# Reading the interface of a minibinder for orotate phosphoribosyltransferase

The starting design is a 72-residue minibinder that lays one strand alongside a strand of its target, orotate phosphoribosyltransferase. Another strand, two helices and the connecting loops add contacts around this pairing.

Target sequence: MSKERIADILLDIGAVTLSPQKPYRYASGILSPIYTDCRLLMSHVKEREEVIDAFEKVLREGVGLQNVDCLAAVASSGIPHAAWLAERIKKPMVYVRKEEKEHGKQNLIEGRLEKNARVVVIEDLVSQGGSSLNAVKAAKAAGAKPTHCVVIFTYQMPKSVEGFKAEGVELIPLTDITTLVKRATAKKIISKEQEGVVLEWTQDTAGWGKKKGFE

Starting design: GPIDVDVREASDGDYAIRLFDADTGEPILNDRALYRAVQRLVRRVVERAGDEDDAALERRIQRRAEELARRF

Binder Y15 and I17 form backbone hydrogen bonds with target A27 and R25, while binder A10 and A16 rest against target Y26. Binder D12 reaches the target loop around S127, and acidic binder side chains pair with target R39 and K98.

All structures and effects here come from comparing computer predictions, with nothing measured. Each candidate is built from and compared with the reference, the best design so far.

## 1. Positions 14 and 51

What follows from D to Y at position 14 and D to P at position 51? Binder D14, on the pairing strand, touches target Y26 and hydrogen-bonds to target A27 and S28. Binder D51 sits in a loop near the like-charged target E100.

Predicted binding is far weaker, so the starting design remains the reference. Y14 still touches target Y26 but loses the hydrogen bonds, and P51 makes no lasting contact. The lost bonds are a likely cause, although proline may contribute.

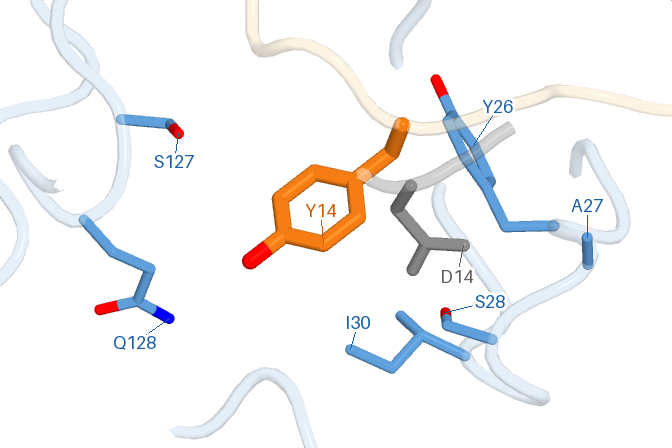
D to Y at position 14 near target Y26, A27 and S28, with the old side chain gray, the new one orange and target residues blue. Only one of the repeated predictions is pictured each time, with dashes for its possible hydrogen bonds; the discussion ignores those that don't recur across predictions.

## 2. Positions 15 and 16

How does the pairing strand respond to Y to Q at position 15 and A to Y at position 16? Binder Y15 bonds through its backbone to target A27, and A16 nestles against target Y26 and Y35.

The pair makes predicted binding much weaker and is dropped. The binder cannot be placed reliably, so its new contacts are unknown. Tyrosine may crowd the space alanine fills, but neither substitution is tested alone.

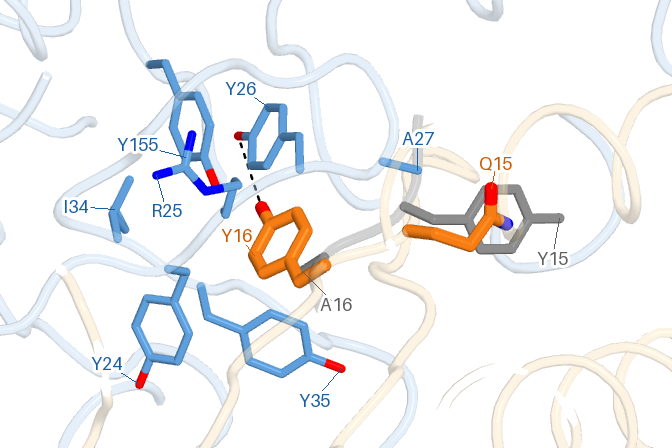
Y to Q at position 15 and A to Y at position 16, beside target Y26, A27 and Y35.

## 3. Position 35

Binder Y35, in the first helix, lies against target R25. What does Y to W at position 35 do?

Predicted binding is weaker, and tyrosine stays. W35 still meets target R25, but contacts shift elsewhere, and binder S11 and D12 both lose hydrogen bonds to target S127. The larger ring may nudge the binder into a less favorable fit.

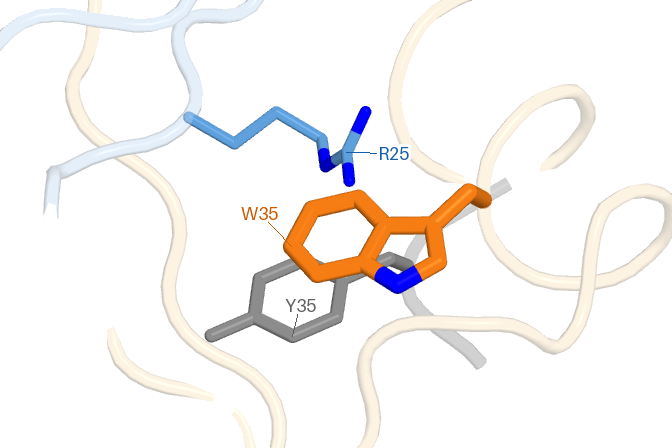
Y to W at position 35, next to target R25.

## 4. Position 51

Binder D51 holds a negative charge near target E100. Does D to L at position 51 make a difference?

Predicted binding is about the same, so the reference stands. L51 only grazes target E100, suggesting that the repulsion costs little. Binder A10 and S11 also lose their contacts with target Y26 and S127, while other contacts form.

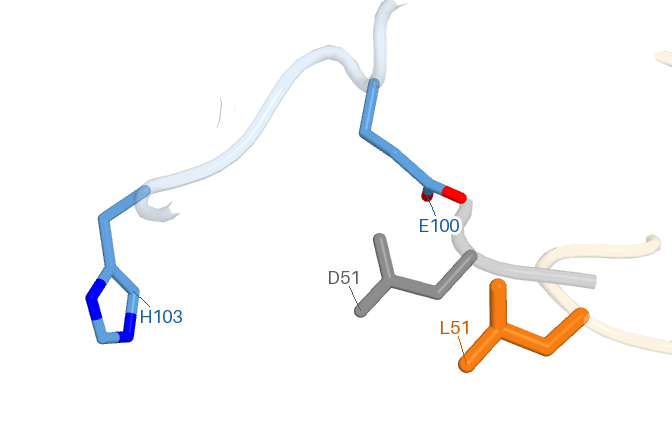
D to L at position 51, with target E100 and H103.

## 5. Positions 12 and 32

What about D to A at position 12 with R to Y at position 32? Binder D12 hydrogen-bonds to target S127 and the backbone of target Q128, G130 and S131. Binder R32, in the first helix, brushes target E215.

This candidate has far weaker predicted binding and is set aside. A12 keeps only a faint contact with target S131, while Y32 leans on target R25. A carboxylate suits a loop offering backbone NH groups, so its removal is the likelier cause, though the effects are not separated.

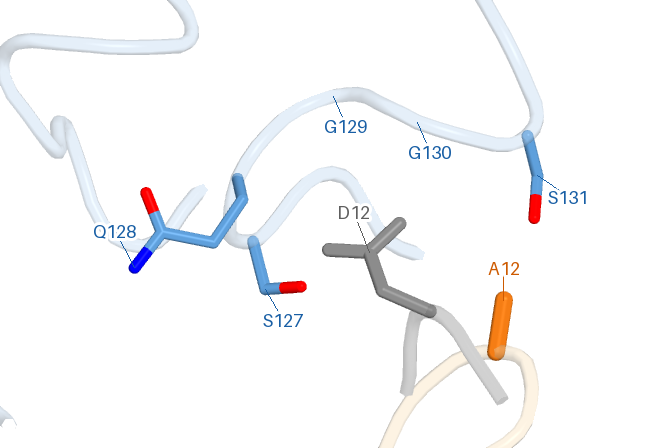
D to A at position 12, at the target stretch from S127 to S131.

## 6. Position 14

Binder D14 lies against target Y26 and S28, bonding to the S28 side chain and the backbone of A27 and S28. What happens with D to I at position 14?

Predicted binding becomes far weaker, and aspartate is retained. No dependable placement of the binder emerges. Isoleucine's side chain cannot form hydrogen bonds, so this single substitution suggests that the site depends on polar anchoring.

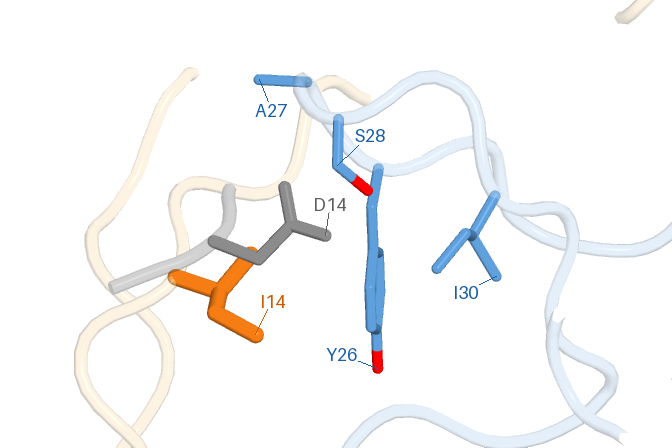
D to I at position 14, among target Y26, A27, S28 and I30.

## 7. Positions 12 and 16

How does the design fare with D to L at position 12 and A to L at position 16? Binder D12 bonds to the target's S127 loop, and A16 touches target Y26 and Y35.

The result is weaker predicted binding, and neither is kept. L12 finds target I30, M157 and W201, while L16 adds target Y24 to its neighbors. However, the D12 hydrogen bonds disappear, along with others from binder E9, S11 and R18. The added nonpolar contact apparently does not repay these losses.

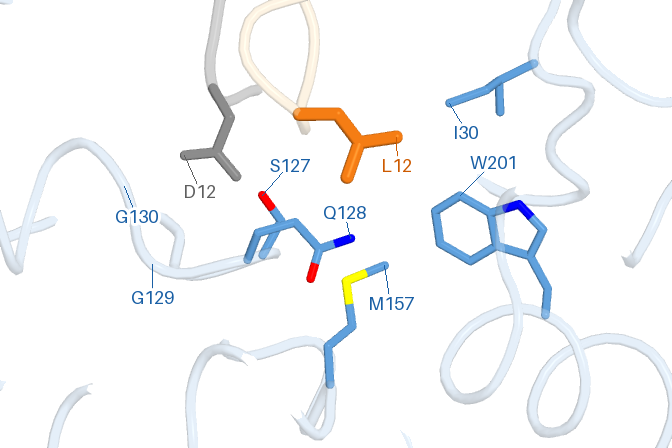
D to L at position 12, with target I30, S127, M157 and W201.

## 8. Positions 9 and 14

Binder E9, on the first strand, makes a backbone hydrogen bond to target Y35 and a salt bridge with target K98. Binder D14 bonds to target A27 and S28. What comes of E to W at position 9 and D to R at position 14?

Predicted binding is much weaker, leaving the reference in place. The binder's position is too uncertain to read contacts from. Losing D14 is a plausible cause, given candidates 1 and 6, though tryptophan may add to the cost.

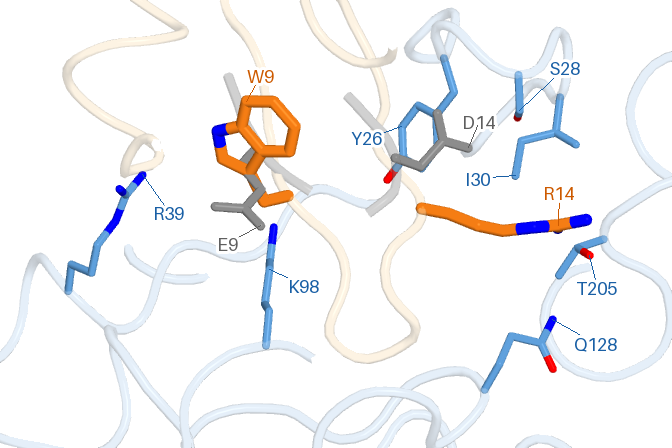
E to W at position 9 and D to R at position 14, overlaid on the reference pose near target Y26, S28, R39 and K98.

## 9. Positions 27 and 35

What is the effect of P to E at position 27 and Y to M at position 35? Binder P27 is a loop residue without a regular target partner, and binder Y35 rests on target R25.

Predicted binding is stronger, and this candidate becomes the reference. E27 lightly touches target K22, M35 keeps the contact with target R25, and binder R43 settles against target A27. Some hydrogen bonds go, including those from binder D12 to target G130 and S131. Methionine's flexibility or glutamate's attraction to lysine could help, but neither can be credited alone.

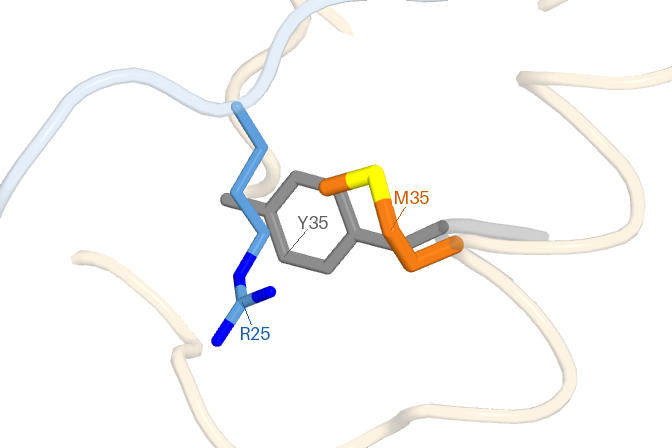
Y to M at position 35, beside target R25.

## 10. Position 48

Binder R48, in the first helix, has no consistent contact with the target. Does R to N at position 48 matter?

Predicted binding hardly moves, and the substitution is not kept. N48 also lacks a partner. The salt bridge between binder E9 and target K98 disappears, hinting that it contributes little.

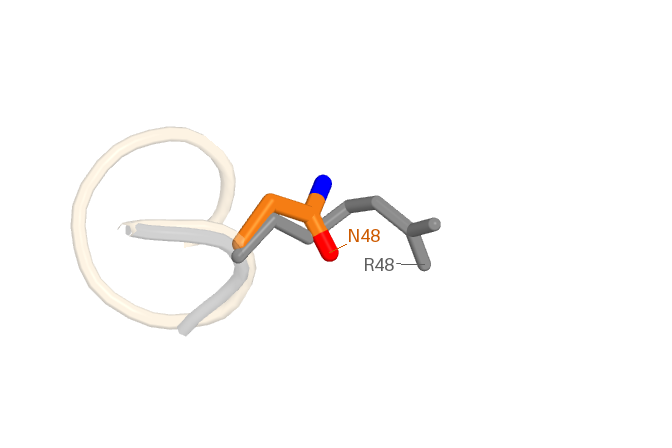
R to N at position 48, with no target residue near enough to show.

## 11. Position 9

What does E to R at position 9 bring? In the reference, binder E9 pairs with target K98 and bonds through its backbone to target Y35.

It brings stronger predicted binding, so R9 joins E27 and M35 in the reference. The backbone bond survives, the salt bridge is lost, and no new contact explains the gain. A better overall charge balance is one possibility.

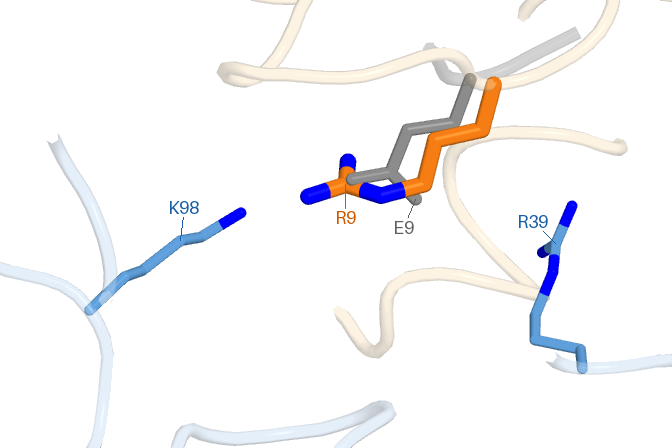
E to R at position 9, near target R39 and K98.

## 12. Position 23

Binder D23 sits in a loop without engaging the target. How does D to A at position 23 turn out?

Predicted binding is essentially unchanged, and so the reference keeps aspartate. A23 makes no lasting contact either, which probably explains the indifference.

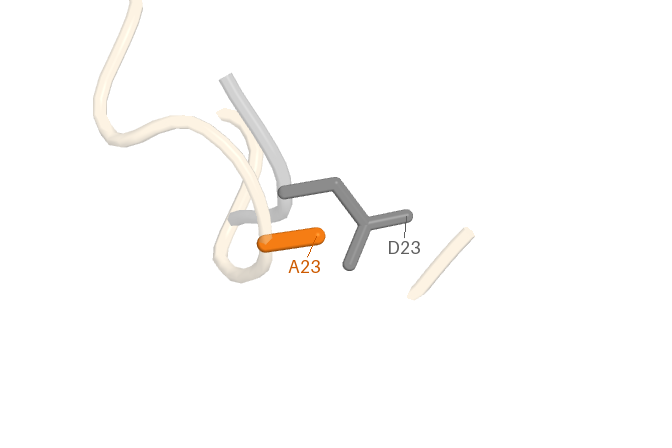
D to A at position 23, with no target residue close enough to draw.

## 13. Positions 31 and 47

What follows from D to N at position 31 and E to A at position 47? Neither binder residue, one in a loop and one in the first helix, holds a target contact.

The candidate is level with the reference in predicted binding and is not adopted. Both new side chains stay unengaged. Binder R18 gains hydrogen bonds to target S19 and K22, without evident benefit.

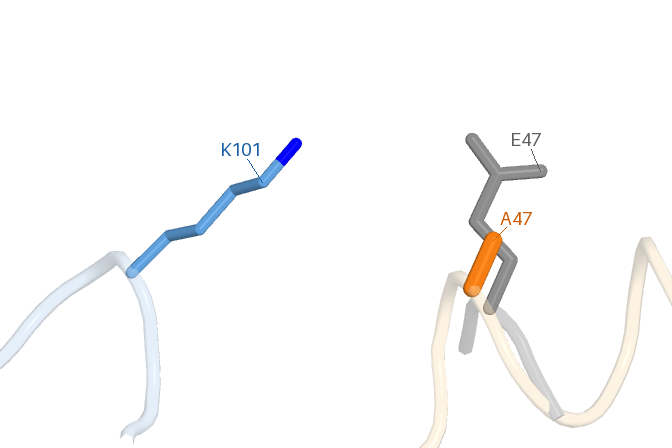
E to A at position 47, with target K101.

## 14. Positions 32 and 47

Binder R32 skims target E215, while binder E47 has no regular partner. What if R to K at position 32 accompanies E to A at position 47?

Predicted binding stays much the same, and neither carries forward. K32 and A47 make no persistent contact, so the touch on target E215 seems dispensable.

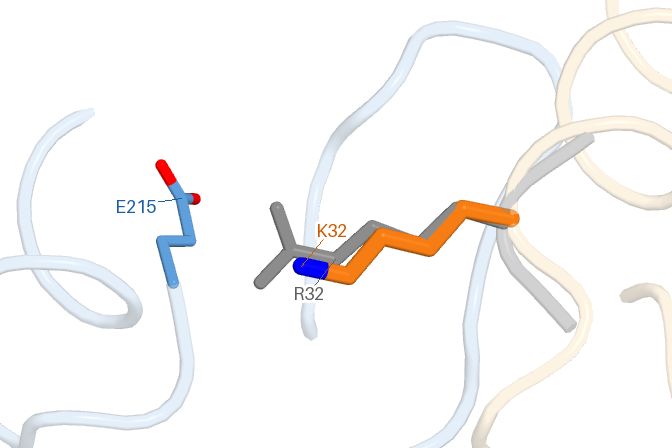
R to K at position 32, with target E215.

## 15. Positions 45 and 47

Do V to M at position 45 and E to A at position 47 alter anything? Both sites lie in the binder's first helix and lack stable target contacts.

There is no appreciable change in predicted binding, and the reference holds. M45 and A47 gain no partners, presumably because they lie outside the interface.

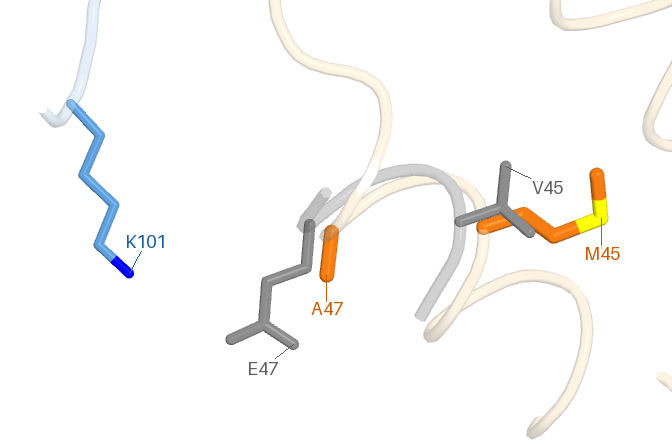
V to M at position 45 and E to A at position 47, with target K101.

## The resulting design

The best design is candidate 11, which carries E to R at position 9, P to E at position 27 and Y to M at position 35. Its predicted binding is far stronger than the starting design's, and its interface is modelled with confidence.

Final design: GPIDVDVRRASDGDYAIRLFDADTGEEILNDRALMRAVQRLVRRVVERAGDEDDAALERRIQRRAEELARRF

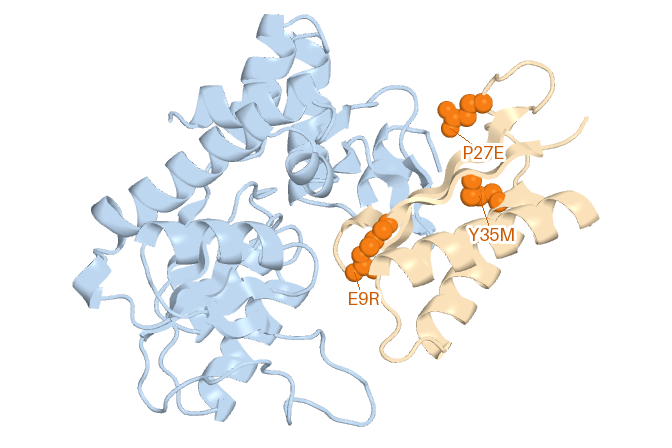
The final complex, with the target pale blue, the binder pale orange and side chains that differ from the start as orange spheres.

## What this target wants from a binder

The predictions favor a strand paired with target R25 and A27 through binder positions 17 and 15, supported by helix residues Q39, V42 and R43 around target A27. The clearest side-chain preference is aspartate at binder position 14, hydrogen-bonded to target A27 and S28. Aspartate at position 12, facing target S127 and Q128, and a small residue at position 16, against target Y26 and Y35, also appear favored, though that evidence comes from paired substitutions.

At binder position 9, the predictions prefer arginine to glutamate, with the backbone bond to target Y35 intact. They also favor methionine at position 35, against target R25, in combination with glutamate at position 27, near target K22.

They argue against tryptophan at position 35 and against trading the aspartates at positions 12 and 14 for nonpolar or bulky side chains. The substitutions tried at positions 23, 31, 45, 47 and 48, which lack lasting target contacts, offer no predicted gain.